# Mutations in a minibinder against a CIA30 family protein

The target is a bacterial CIA30 family protein, possibly a single domain of it.

Target sequence: MGGVSRETVALATIDGRRCVRLTGEVSLENNGGFIQMALDLNREGLLDASAYNGLRLLVRGNGEEYNVHLRTPDTVRPWQSYRASFSAPDEWQEVRLPFAEFQPYRLDTPLDVSRLRRLGLVAIGRPFQADLCVAEVSLY

Starting binder sequence: MKEITFRAKEEVEFEANGRRYKGVILESDDGRVMDVFAPSASSEDDDARERFEARENLIREALRAHLQ

Computed backbone of the complex, before any changes:
Amino acid sequence: MGGVSRETVALATIDGRRCVRLTGEVSLENNGGFIQMALDLNREGLLDASAYNGLRLLVRGNGEEYNVHLRTPDTVRPWQSYRASFSAPDEWQEVRLPFAEFQPYRLDTPLDVSRLRRLGLVAIGRPFQADLCVAEVSLY
Amino acid sequence: MKEITFRAKEEVEFEANGRRYKGVILESDDGRVMDVFAPSASSEDDDARERFEARENLIREALRAHLQ
């Protein structure tokens, strides 16, 4: 019987802040695993963020480390992304991730911030219980 | 440059391929919208990632159709 992830994403209110909550168990039993919630950054296409410097997140977690994965038309394969990480303490905290800090994973094309497709908030890389709340996602 | 901030506004439920899913709508002060879709867990194996992405795309299209 393989491990079954029970990941969920739901609207929540924690300490008076409305947020999106990602929960679930990350397992590495099948060659590594992950849990994510993905944000479609523009319903009608791509988001041009060239006027901005990065992402600001207002988050609360369980003390674990999480990733942001950015996808663009240059990430043609599912395993390709541009990645940055952050720690999410068990208190509301602001995280700033400049676009320049995102590193390409399994591709050589530089991040084109004028054509952002998707943002993933990802629990990955080791076995742990994911519990991450995101109240704000900002371009700054 | 002026910050643009998206905040959770509303939870929606929809169906894709006979299964029920949840999404959350984030909205900015100037009315821009992000859709949050919660894909299931997957393995990092390349074949699993391809199947996951294909399924995620179908579910995302179903959400988009639901919101029209």

All structures and binding outcomes here are a model's computed predictions, not measurements.

## Round 1: R49I

Binder R49, in the helix, lies against target F34, P78 and W79 and hydrogen-bonds to the P78 backbone, close to the like charges of R71 and R83. Predicted binding is unchanged by R49I, and the starting design remains the reference. Isoleucine keeps only the P78 and W79 contacts. Relief of charge repulsion may offset the lost packing and hydrogen bond.

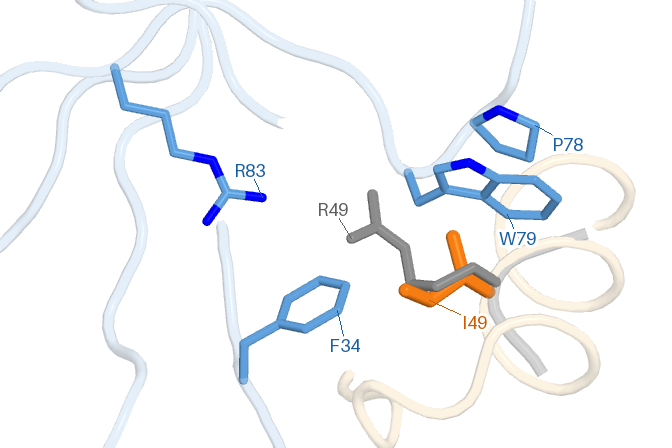
R49I beside target F34, P78, W79 and R83, with the old side chain gray, the new one orange and target residues blue. The close-ups each come from a single predicted structure, whose polar contacts are dashed; the text counts only contacts that most of the models share.

## Round 2: D35V

On the binder's third strand, D35 forms a backbone hydrogen bond with target D40 and a salt bridge with target R43. D35V brings neither a predicted gain nor a loss and is not kept. Valine only grazes target A38, L39 and D40, so both polar interactions seem dispensable in the starting design.

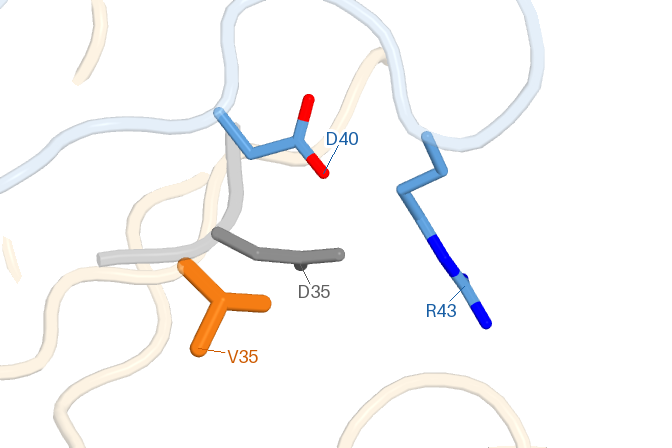
D35V with target D40 and R43.

## Round 3: D35L

Leucine now replaces the same binder aspartate, the partner of target D40 and R43. The prediction stays level, and the reference stands. L35 retains the backbone bond to D40 but not the salt bridge, and binder V33 also leaves R43. This again suggests that the starting design depends little on that arginine.

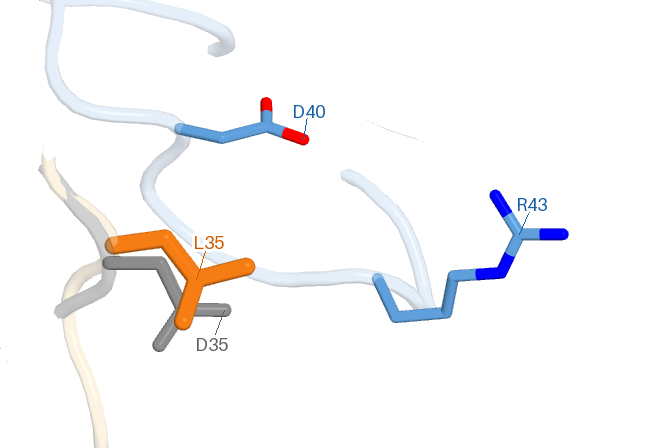
D35L near target D40 and R43.

## Round 4: A38D

Binder A38, further along the third strand, touches target V9. A38D makes no appreciable difference to predicted binding and is set aside. The aspartate loses V9 but makes a backbone hydrogen bond with the target's own A38, possibly an even exchange. Its charge finds no partner.

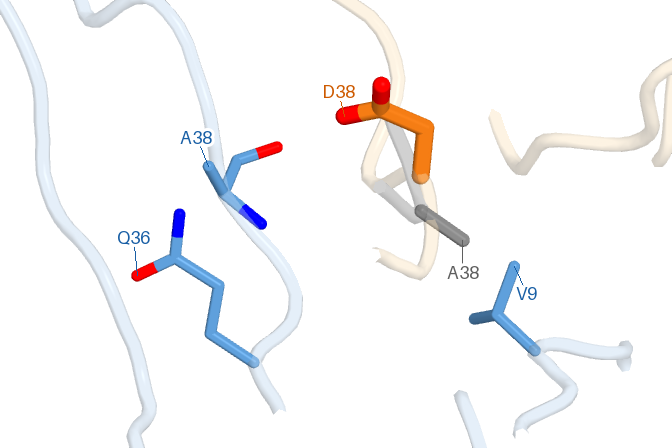
Binder A38D with target V9, Q36 and A38.

## Round 5: D35Y

This mutation puts an aromatic ring in place of binder D35, which pairs with the target's D40 backbone and R43 side chain. The design is predicted to match the reference, which is retained. Tyrosine preserves the backbone bond and both rests against and hydrogen-bonds to R43, a plausible substitute for the salt bridge.

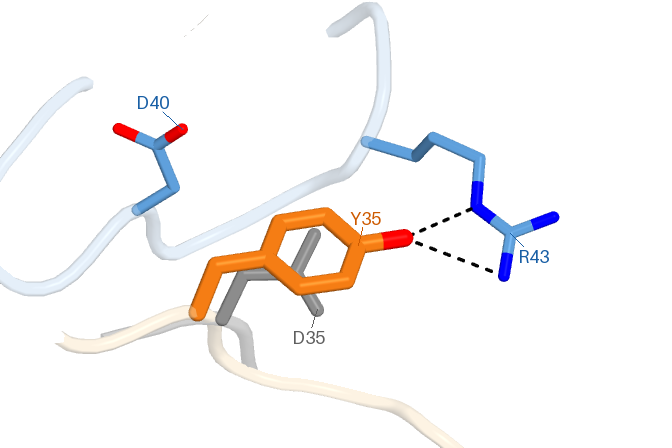
D35Y alongside target D40 and R43.

## Round 6: V33E

Binder V33, also on the third strand, makes a nonpolar contact with target R43. V33E gives a predicted gain and becomes the reference. Glutamate still lies along the arginine and adds a salt bridge, the likely source of the benefit. Other changes may contribute: binder F37 and P39 meet target A38, and binder E44 pairs with target R83, although binder R49 loses its hydrogen bond.

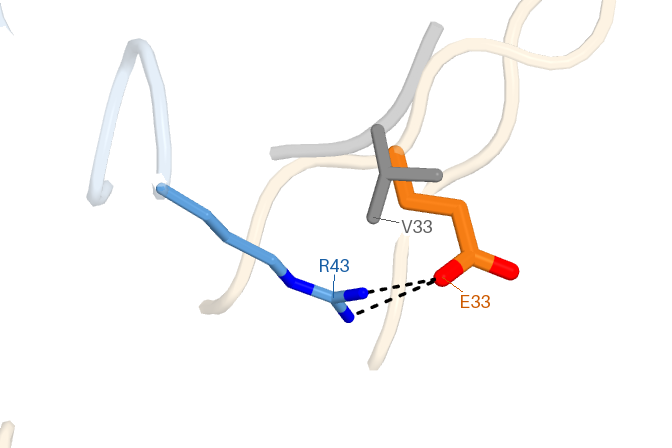
V33E with target R43.

## Round 7: D35A

In the new reference, binder D35 shares target R43 with E33 and bonds to the backbone of target D40, near that residue's negative charge. D35A causes a large predicted loss and is discarded. Alanine gives up both interactions, E33 no longer rests against R43, and the binder's E44 salt bridge to target R83 disappears.

Valine lost the same direct contacts without penalty in round 2, so these alone do not explain the result. The E33 background may depend more on D35, or alanine may support the strand less well than valine, but these possibilities are not separated.

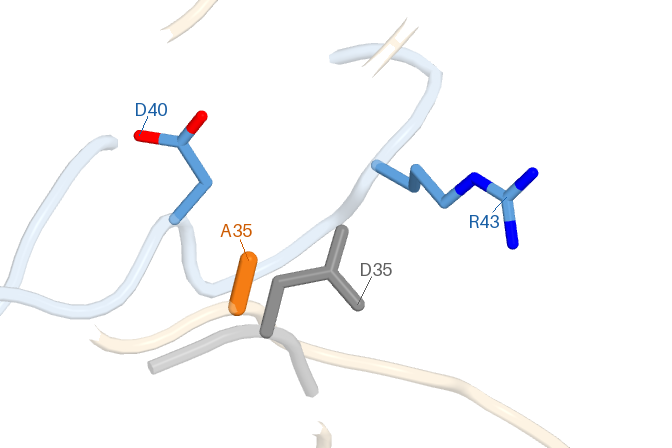
D35A next to target D40 and R43.

## Round 8: I25E

Binder I25, on the second strand, only brushes target R43. With I25E the predicted loss is large, and the V33E design remains the reference. Glutamate does form a salt bridge with R43, but binder E44 and N57 lose their bonds to target R83 and R118, respectively. Another acid near E33 and D35 may crowd negative charge, or the binder's sheet may need the branched, hydrophobic isoleucine.

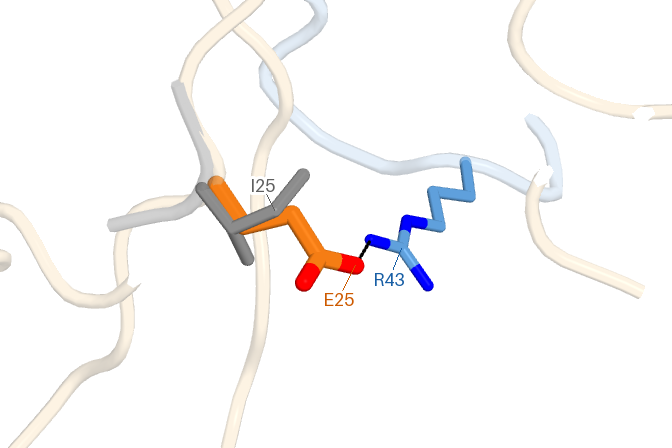
I25E with target R43.

## Round 9: K2M

Near the binder's N-terminus, K2 has only marginal contact with target Y52 and L139. K2M is neutral in the prediction and is not carried forward. Methionine skims those residues as well as A51 and Y140, apparently too lightly for its hydrophobicity to help.

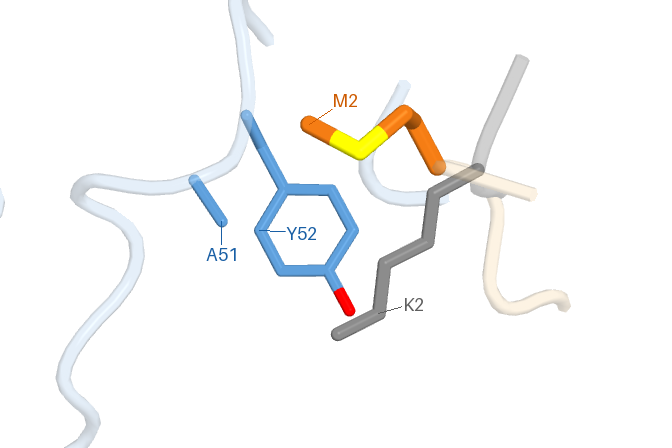
K2M near target A51 and Y52.

## Round 10: P39V

Binder P39 lies within the third strand, against target A38. A predicted gain follows from P39V, making V33E/P39V the reference. Valine forms a backbone hydrogen bond with target Q36. Unlike proline, it has an amide hydrogen and favors strand geometry, so it probably extends the pairing between the chains. Its neighbors adjust too: binder A38 shifts from target V9 toward T8, binder V24 reaches V9, and binder S40 hydrogen-bonds to target E7 as A41 releases it.

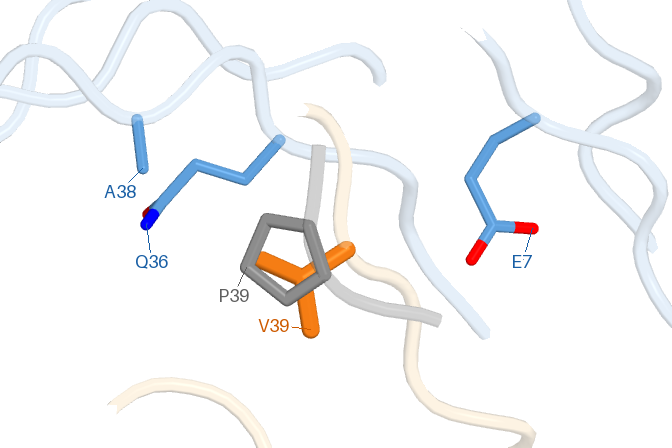
P39V with target E7, Q36 and A38.

## Round 11: A8P

On the binder's first strand, A8 contacts target C19. A8P leaves predicted binding where it was, and the reference is unchanged. Proline keeps C19 and reaches target L11, while binder M34 loses target L41. Proline may be tolerated here because A8 makes no backbone hydrogen bond to the target.

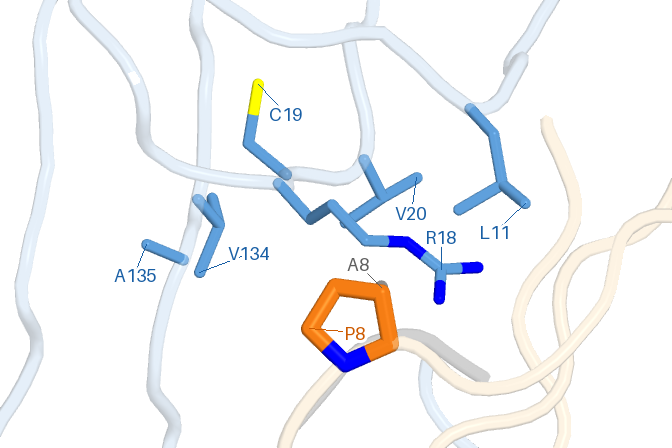
A8P among target L11, R18, C19, V20, V134 and A135.

## Round 12: E53D

Binder E53 extends from the helix to form a salt bridge with target R71 and touch P78. Shortening it to aspartate has no clear predicted effect, so glutamate stays. D53 maintains both contacts, suggesting that either length of acid can reach the arginine.

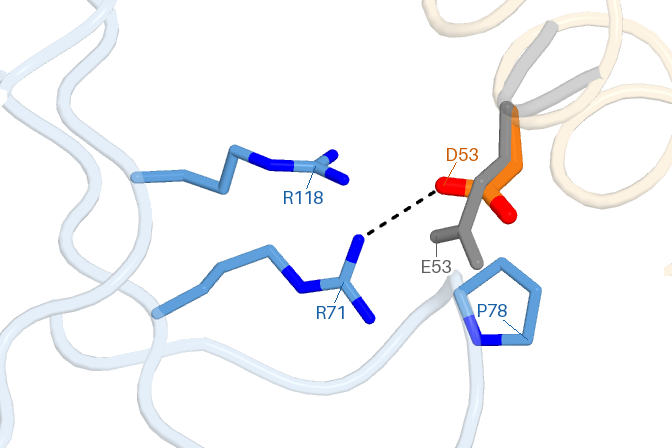
E53D with target R71, P78 and R118.

## Round 13: I4V

In the first strand, binder I4 sits against target Y52 and pairs with the backbone of target L139. I4V is predicted to be equivalent and is not adopted. Valine retains both interactions, so the extra carbon of isoleucine appears to add little.

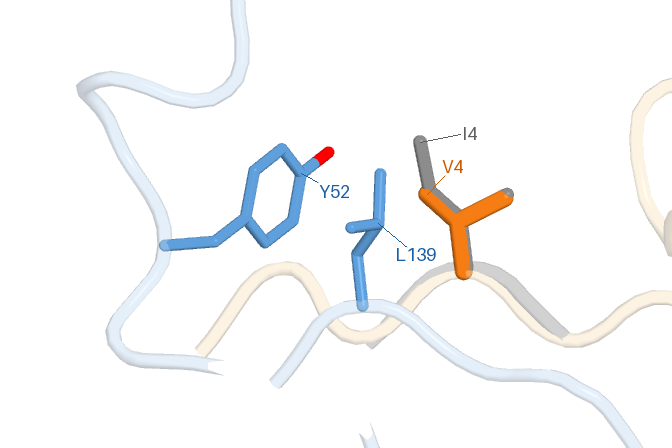
I4V beside target Y52 and L139.

## Round 14: R60W

Binder R60, in the helix, contacts target D40 and R118, the latter a like charge. No gain or loss is predicted for R60W, and the reference holds. Tryptophan removes the charge conflict and spreads over target A38, L39, D40 and R118. The broader contact may be offset by losing a positive charge near D40.

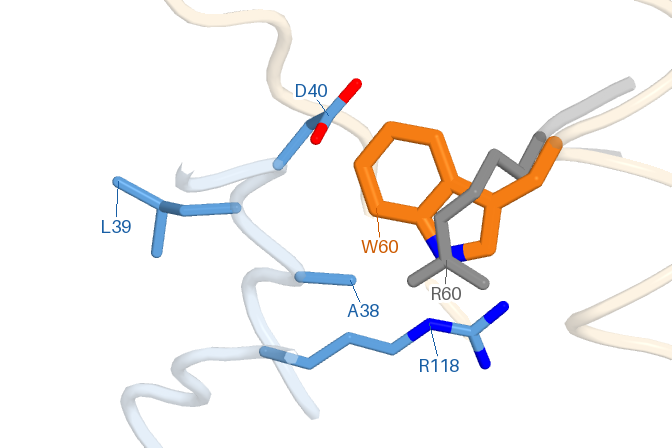
R60W with target A38, L39, D40 and R118.

## Round 15: R64H

Toward the end of the helix, binder R64 forms a salt bridge with target D40. The prediction for R64H is level with the reference, so arginine stays. Histidine hydrogen-bonds to D40 and touches target R43, which may compensate for the salt bridge and for several contacts lost elsewhere.

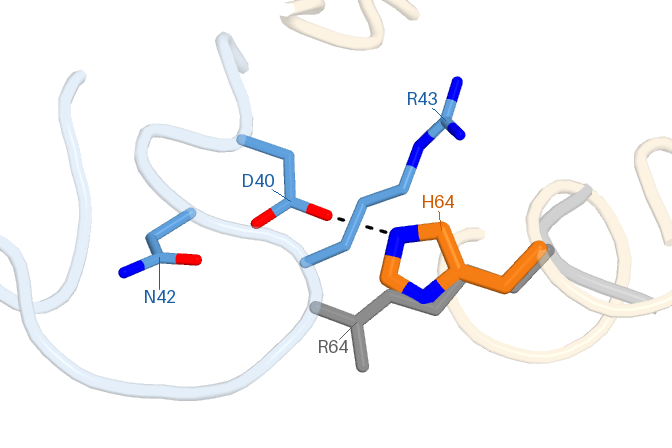
R64H near target D40, N42 and R43.

## Round 16: F37Y

Binder F37, on the third strand, rests against target A38 and hydrogen-bonds to its backbone. F37Y yields no predicted change and is not retained. Tyrosine keeps these contacts and adds a hydrogen bond to target D40, while binder E56 replaces R60 against target R118. The new bond may merely repay the cost of taking the hydroxyl out of water.

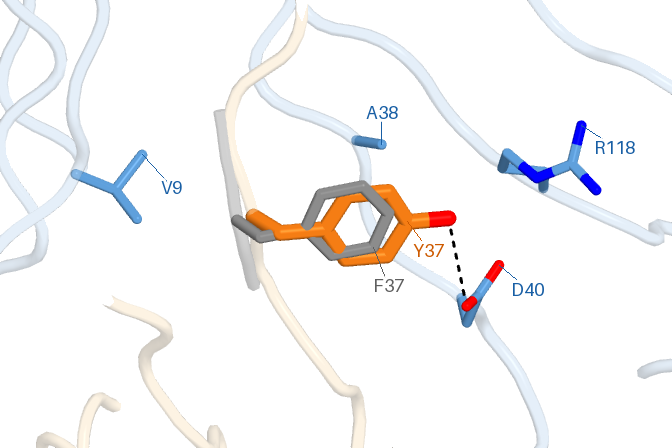
F37Y with target V9, A38, D40 and R118.

## Final design

The best design is V33E/P39V, which shows a large predicted gain over the start and a confidently modelled interface.

Final binder sequence: MKEITFRAKEEVEFEANGRRYKGVILESDDGREMDVFAVSASSEDDDARERFEARENLIREALRAHLQ

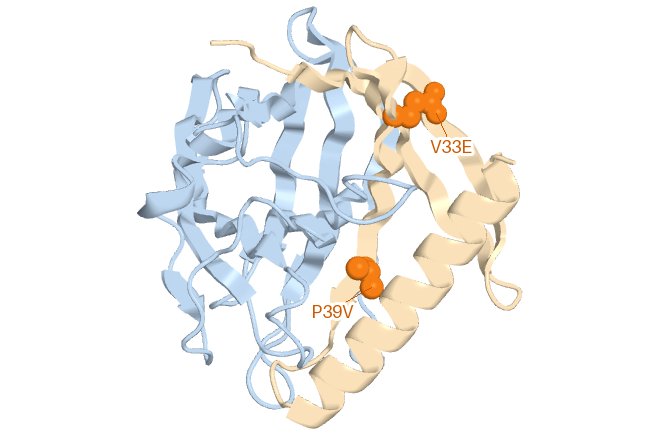
The final complex, with the target pale blue, the binder pale orange and the mutated side chains as orange spheres.

## What the predictions favor

The predictions favor a binder that pairs its strands with the target's. Binder I4 and F6 bond to the backbones of target L139 and V137, while binder D35, F37, V39 and A41 bond to target D40, A38, Q36 and F34, respectively. Position 39 favors a strand-forming residue such as valine over proline. Nonpolar side chains accompany this pairing: isoleucine or valine at position 4 against target Y52, and V24, M34 and V36 against target residues including V20, L41 and M37.

Acids suit the target's exposed arginines in particular places. Glutamate at binder position 33 is favored beside target R43, and position 53 accepts either acid opposite target R71. Binder E3, D46 and E50 also pair with arginines, although their contributions are untested.

With E33 present, the predictions argue against alanine at position 35 and glutamate at position 25, despite the salt bridge the latter forms. Position 35 tolerates valine, leucine and tyrosine in the starting design, but these are untested alongside E33. The substitutions tried at binder positions 2, 8, 37, 38, 49, 60 and 64 bring no predicted gain, even where they add contacts.